Designing a minibinder for a Marinobacterium TNase-like protein

The target was a TNase-like domain-containing protein from Marinobacterium.

Target sequence: MKVIDGDTLRLAGGDTVRLIGVNTPELGREGRRGQEGAWEATQYLRQWVLGQQVEVVPGVERRDRYGRLLAHVGLQGVSLSERLIEHGLGVAVAIAPNVRLSDCLFEAERRAREAGVGLWRSDPVRPAGEVRSGGFALLRGRVTQIDLTSKAVYVELDDYLVLRVERKRLDAKEQVWLHSLKGVMVEVRGWVIDRGEQIGAGRKRWLIGISDLRHVKTTNG

Starting binder: MYRLSLRRAREYLREFRDLVRDLRRKGDRITPRQQVVSIEPADPDNPDDLIVTVRGVVRVRVR

The two are predicted to dock like this:
């Protein structure tokens, strides 16, 4: 097993393992600052696992759309995702259905953020209106509009970017909570999708798909 | 550990066995463990509605 980057390992037989619950900066995809963070996460992960026996626990959804094995990886009883997050080397993410450990991982992030370590030494959260490209982002914005369709709740931030929240994963309490957000400042995270300059009337160019509400929080608390 | 319906637990365990077979065929050196940890009714008033707790773990040495 070899470390490819901060959240990806390769098995001897060629399969790639993507760590569940964490996102780290990626080699070759970010600007200079992102590439430095990617090297740091990669080196720490390599130092932790080299010469060790690790435990690989496949997710409920076992593979992603790229064919990578989605798994939790443990070392000495501790999730590698948790170790990365608590060192500020990655951020917690919750991608359904593989959300079993998400509460633990988001709590580890809260501690890392409070301690100001790694990524949290500076404020990585940016205004939603400053988005100019796709990719993973931590954003803040005021909810300006909420629209309901048969499959999704659309939550617009700063009249600029929209969250698409899957309804099938929401209970009634969560749906009520979402609708209470109009006018509220929120922090969100996820992968920004560029829908292009040629979009239909009333649709926003920038979209984040949300499958778990841990990706949306109010900033008053 | 995962708490799943009976049908989904059977699927998970089958998929785990297939993964192990594929990894070994590709030359990975692994130690697999799978187990059914518990089986219990999801609803005491409906004994046919079962929740199965399952675990699948593959141990691998990093070189």
């Amino acid at each position: 097993m070899k470390v490819i980057d901060g959240d990806t390992l390769r098995l001897a037989g060629g399969d790639t393992v993507r760590l569940i619950g964490v996102n780290t900066p990626e080699l070759g995809r970010e600007g200079r600052r992102g590439q430095e963070g990617a090297w740091e996460a990669t080196q720490y992960l390599r130092q932790w696992v080299l010469g060790q026996q690790v435990e690989v626990v496949p997710g409920v959804e076992r593979r992603d759309r790229y064919g990578r094995l989605l798994a939790h990886v443990g070392l000495q009883g501790v999730s590698l995702s948790e170790r990365l997050i608590e060192h500020g080397l990655g951020v917690a993410v919750a991608i359904a259905p593989n959300v079993r450990l998400s509460d633990c991982l988001f709590e580890a992030e809260r501690r890392a953020r409070e301690a100001g370590v790694g990524l949290w030494r500076s404020d990585p959260v940016r205004p939603a209106g400053e988005v100019r490209s796709g990719g993973f982002a931590l954003l803040r914005g005021r909810v300006t509009q909420i629209d309901l369709t048969s499959k999704a709740v659309y939550v617009e931030l700063d009249d600029y970017l929209v969250l698409r929240v899957e309804r099938k994963r929401l209970d009634a309490k969560e749906q009520v909570w979402l609708h209470s957000l109009k006018g509220v400042m929120v922090e969100v995270r996820g992968w920004v999708i560029d829908r292009g300059e040629q979009i239909g009337a009333g649709r926003k160019r920038w979209l984040i798909g949300i499958s778990d509400l841990r990706h949306v929080k109010t900033t008053n608390g | 550990m995962y708490r799943l319906s009976l049908r989904r637990a059977r699927e998970y365990l089958r998929e785990f066995r297939d993964l192990v077979r594929d990894l070994r065929r590709k030359g990975d050196r692994i130690t697999p463990r799978q187990q059914v940890v518990s089986i219990e009714p999801a609803d005491p008033d409906n004994p046919d509605d079962l929740i199965v707790t399952v675990r699948g773990v593959v141990r691998v040495r990093v070189r």

All structures and binding changes described here are computed predictions, not experimental observations.

The first trial changed binder Asp28 to Pro. This loop residue had rested against target Ala12 and hydrogen-bonded to the backbone of Ala12 and Gly13. The variant ranked far lower than the starting binder, which remained the working design. No reliable bound arrangement emerged, perhaps because proline has no polar side chain and restricts the shape of the loop.

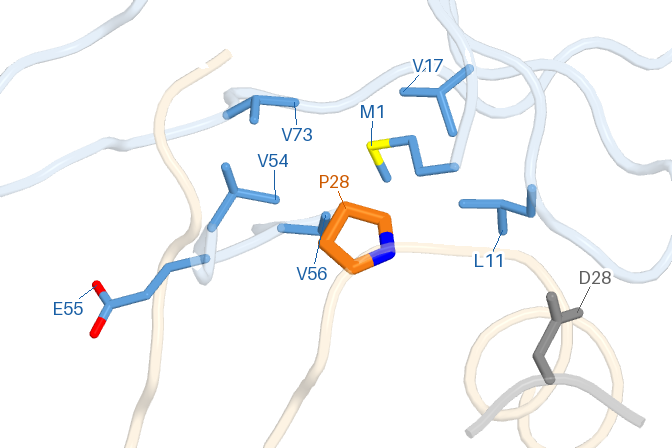
Asp28 to Pro, overlaid on the earlier pose near target Leu11, Val54 and Val56, with the old side chain gray, the new one orange and target residues blue. Dashes in these pictures mark polar contacts in a single prediction; the text goes by what most predictions agree on, which may be fewer bonds.

The second trial combined binder Tyr2 to Lys, Val58 to Phe and Val62 to Tyr. Tyr2 had lain against target Val57, Gly59, Val60 and Arg100 and hydrogen-bonded to the Pro58 backbone. Val58 had paired through its backbone with target Val56, and Val62 with Gly51 and Gln52, while also touching Met1, Val49 and Val54. The combination scored below the working design. Both new rings gained contacts and the backbone pairing survived, but Lys2 touched only target Val60, and binder Tyr12 lost its bond to Pro58. Losses around Pro58 may have outweighed the gains, although no substitution was tested alone.

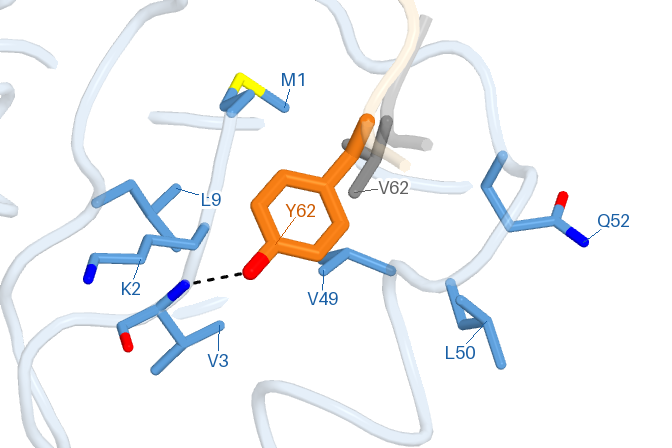
Val62 to Tyr, with target Met1, Lys2, Val3, Leu9 and Val49.

The third trial changed binder Met1 to Tyr, Phe16 to Ile and Leu19 to Trp. Met1 had made a backbone hydrogen bond to target Arg100. From the binder's helix, Phe16 and Leu19 had both met target Pro58, with Leu19 also reaching Arg62 and Leu69. Together the substitutions were predicted to diminish binding greatly. The model could not place the binder with confidence, possibly because both helix side chains at Pro58 had changed shape.

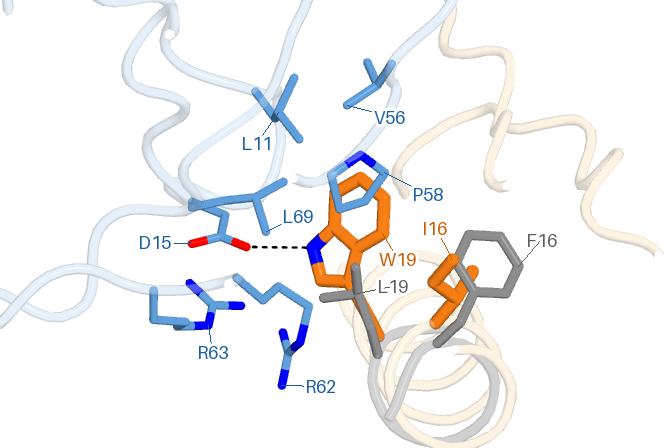
Leu19 to Trp and Phe16 to Ile, with target Pro58, Arg62 and Leu69.

The fourth trial changed only binder Phe16, which leaned on target Pro58, to Trp. This variant ranked lower. Tryptophan still touched Pro58, so the contacts did not explain the decline, though the larger ring may have fitted less comfortably.

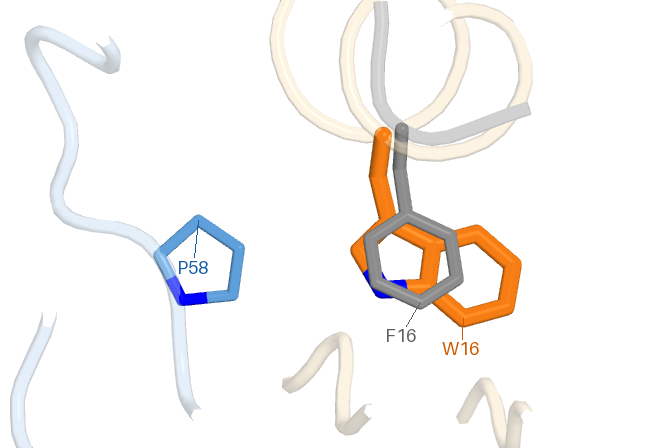
Phe16 to Trp, with target Pro58.

In the fifth trial, the substitution was binder Leu19 to Gly, at the position touching target Pro58, Arg62 and Leu69. It scored far below the working design and gave no dependable pose. Glycine probably left this largely nonpolar patch uncovered, and it also tends to destabilize helices.

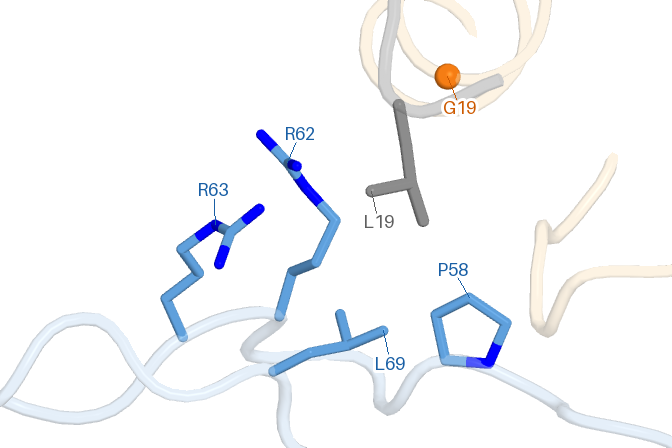
Leu19 to Gly, overlaid on the earlier pose near target Pro58, Arg62 and Leu69.

The sixth trial brought together binder Leu19 to Pro, Lys26 to Val and Asp28 to Ile. Leu19 had covered the Pro58 patch, Lys26 had touched target Gly13 and formed a salt bridge with Asp15, and Asp28 had bonded to the Ala12 and Gly13 backbone. A large drop in binding was predicted, and the binder's placement became uncertain. Proline could have disrupted the helix, while valine and isoleucine could not supply the polar interactions.

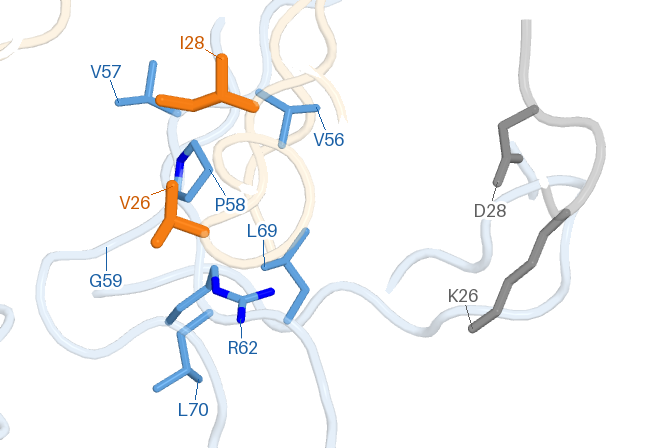
Asp28 to Ile and Lys26 to Val, overlaid on the earlier pose near target Val56, Pro58 and Leu69.

The seventh trial changed binder Lys26 to Arg, Asp28 to Pro and Arg59 to Lys. Lys26 and Asp28 had held the target segment from Ala12 to Asp15, and Arg59 had touched and hydrogen-bonded to target Gln53. The variant ranked far lower, with no trustworthy complex. Pro28 had done the same alone, so little could be learned about the two charge-preserving substitutions.

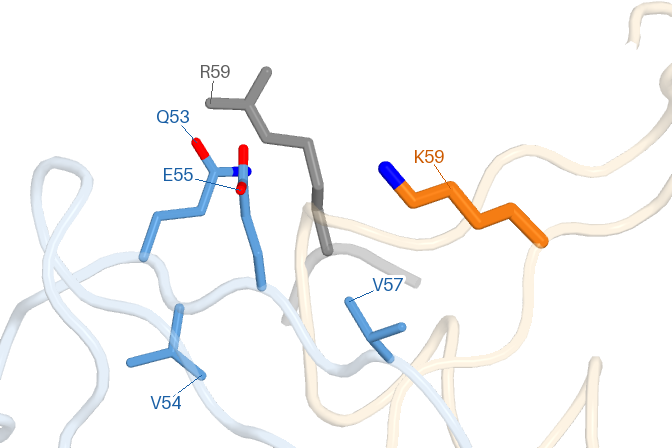
Arg59 to Lys, overlaid on the earlier pose near target Gln53, Val54 and Glu55.

The eighth trial changed binder Arg10, a helix residue without lasting target contact, to Leu. This was predicted to boost binding greatly, and the variant became the working design. Leu10 made no lasting contact either, but binder Glu15 gained a salt bridge with target Arg62, while binder Lys26 came near the like-charged target Arg63. The benefit was presumably indirect, with leucine perhaps steadying the binder's fold or the position of its helix.

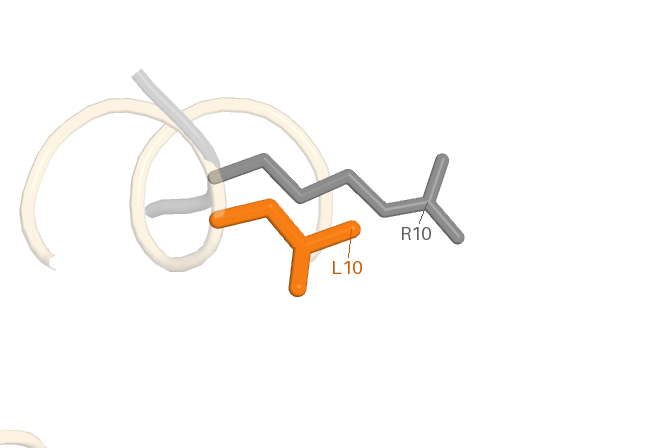
Arg10 to Leu, with no target residue close enough to draw.

The ninth trial added binder Ser5 to Arg, Val58 to Ile and Arg59 to Thr. Ser5 had made no persistent contact, Val58 had paired with the target Val56 backbone, and Arg59 by now only grazed target Gln53, Val54 and Glu55. The variant scored above the working design and replaced it. Arg5 had no steady partner, Ile58 kept the pairing, Thr59 settled against Gln53, and binder Arg8 gained a hydrogen bond to the target Val60 backbone. Isoleucine and threonine branch at the beta carbon and suit strands, which may have helped, but the credit could not be divided.

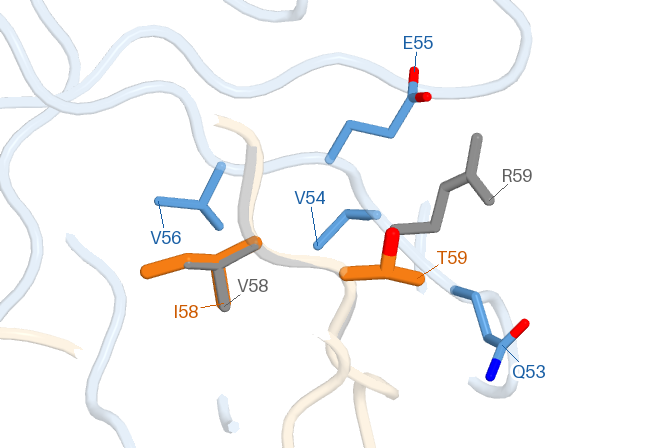
Arg59 to Thr and Val58 to Ile, with target Gln53, Val54, Glu55 and Val56.

The tenth trial changed binder Ser38, a strand residue that did not engage the target, to Gly. The variant ranked about level and was not kept. Glycine also made no contact, suggesting that this side chain mattered little to the interface.

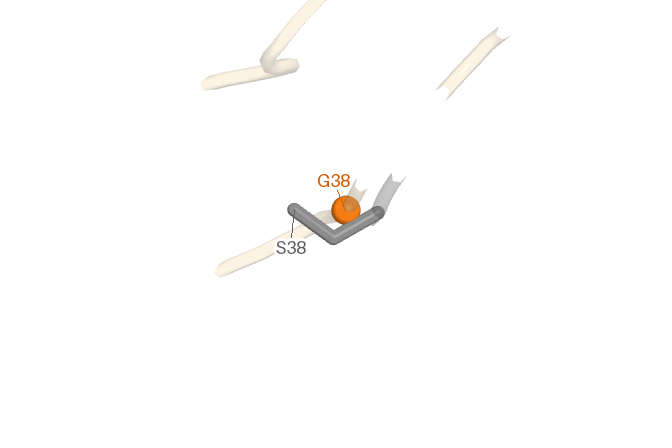
Ser38 to Gly, with no target residue close enough to draw.

The eleventh trial changed binder Asp22, which sat near the similarly negative target Asp15, to Glu. Predicted binding was essentially unchanged, and Asp22 stayed. Glu22 had no regular target contact, so the apparent repulsion may have cost little.

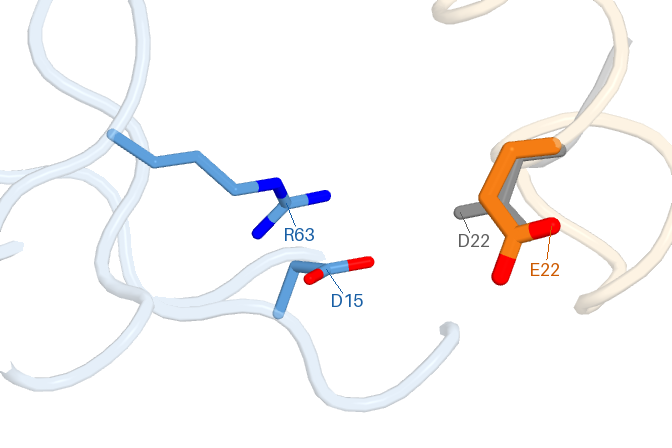
Asp22 to Glu, with target Asp15 and Arg63.

The twelfth trial combined binder Tyr2 to Ile, Leu19 to Val and Leu23 to Asp. Tyr2 and Leu19 had both engaged the region around target Pro58, and Leu23 had rested on target Leu11 and Asp15. The result scored far below the working design, and no convincing pose was found. Smaller side chains at positions 2 and 19 may have loosened the packing, while Asp23 would have put a negative charge beside a leucine and another aspartate.

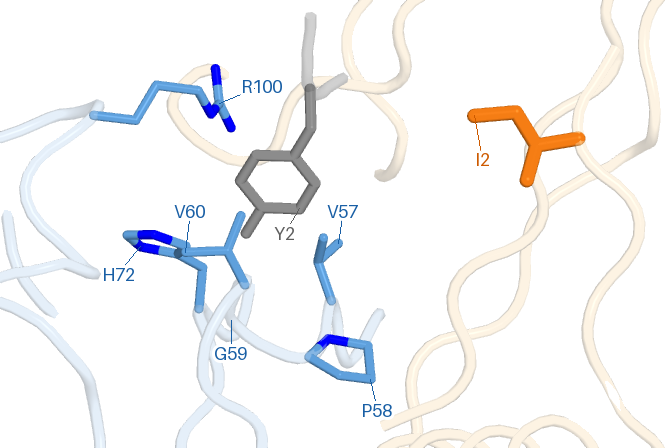
Tyr2 to Ile, overlaid on the earlier pose near target Val57, Pro58, Val60 and Arg100.

The thirteenth trial changed binder Asp48, a loop residue with no sustained target contact, to Gly. It scored about the same and was set aside. Gly48 likewise stayed out of the interface, which probably explained the tolerance.

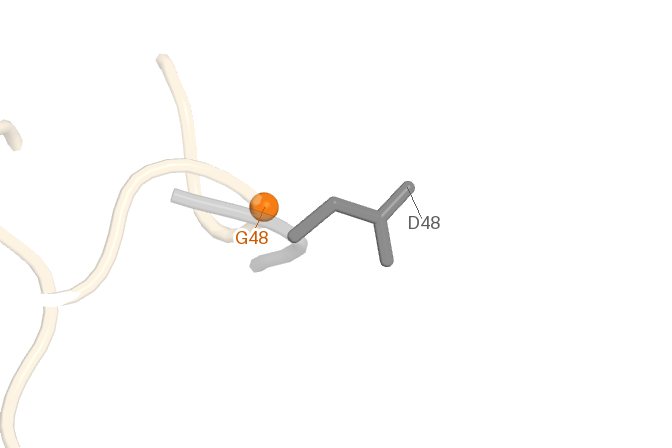
Asp48 to Gly, with no target residue close enough to draw.

The fourteenth trial changed binder Tyr12 to Phe, Leu19 to Phe and Asp28 to Asn. Tyr12 had bonded to the target Pro58 backbone and touched Val60, and Leu19 had contacted Pro58, Arg62 and Leu69. Asp28 had bonded to the Ala12 and Gly13 backbone while lying near target Asp15. The set was predicted to diminish binding sharply. Asn28 kept those bonds and reached target Leu11, and Phe19 retained Pro58 and Leu69, but Phe12 merely brushed Arg62. Binder Tyr2 also lost target Val57 and Gly59, and binder Arg8 lost its bond to Val60. Removal of the Tyr12 hydroxyl may have unsettled this region, though the bulkier Phe19 could also have contributed.

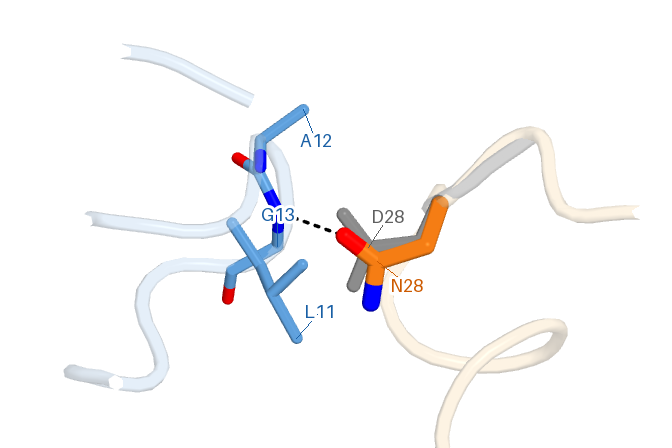
Asp28 to Asn, with target Leu11, Ala12 and Gly13.

The fifteenth trial changed binder Glu11 to Arg, Asp18 to Glu and Arg21 to Glu, all helix positions without steady target contact. The variant ranked much the same and was not adopted. The new side chains found no target partners either, which likely explained why the rearranged charges had little effect.

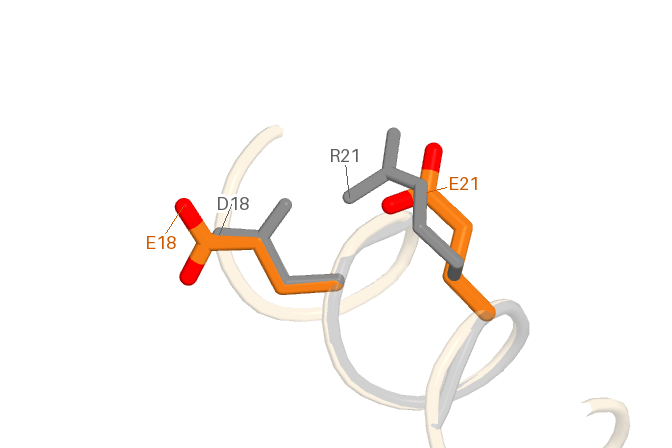
Asp18 to Glu and Arg21 to Glu, with no target residue close enough to draw.

The best design was therefore that of the ninth trial, carrying Ser5 to Arg, Arg10 to Leu, Val58 to Ile and Arg59 to Thr. It ranked far higher than the starting binder, and its interface was predicted with confidence.

Final binder: MYRLRLRRALEYLREFRDLVRDLRRKGDRITPRQQVVSIEPADPDNPDDLIVTVRGVITVRVR

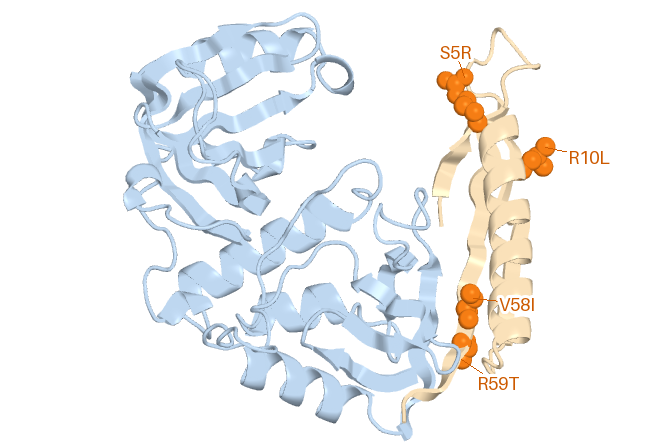
The whole final complex, with the target pale blue, the binder pale orange and the side chains that differ from the start as orange spheres.

For this target, the predictions favored a binder strand that paired with the target backbone from Gly51 to Val56 and at Met1, presenting beta-branched Ile58, Thr59, Val60 and Val62. Around target Pro58, they favored tyrosines at binder positions 2 and 12, for both packing and hydrogen bonding, along with nonpolar Phe16 and Leu19. At the target segment from Leu11 to Asp15, the best design offered nonpolar Leu23, positive Lys26 and a hydrogen-bonding side chain at position 28. Leucine was strongly preferred to arginine at binder position 10, although neither made steady target contact.

The clearest things to avoid in the binder, as predicted from single substitutions, were Pro28, Gly19 and, less severely, Trp16. Every variant that replaced either tyrosine or Leu19 ranked lower, though most carried other changes too. The substitutions tried at binder positions 11, 18, 21, 22, 38 and 48 made little predicted difference.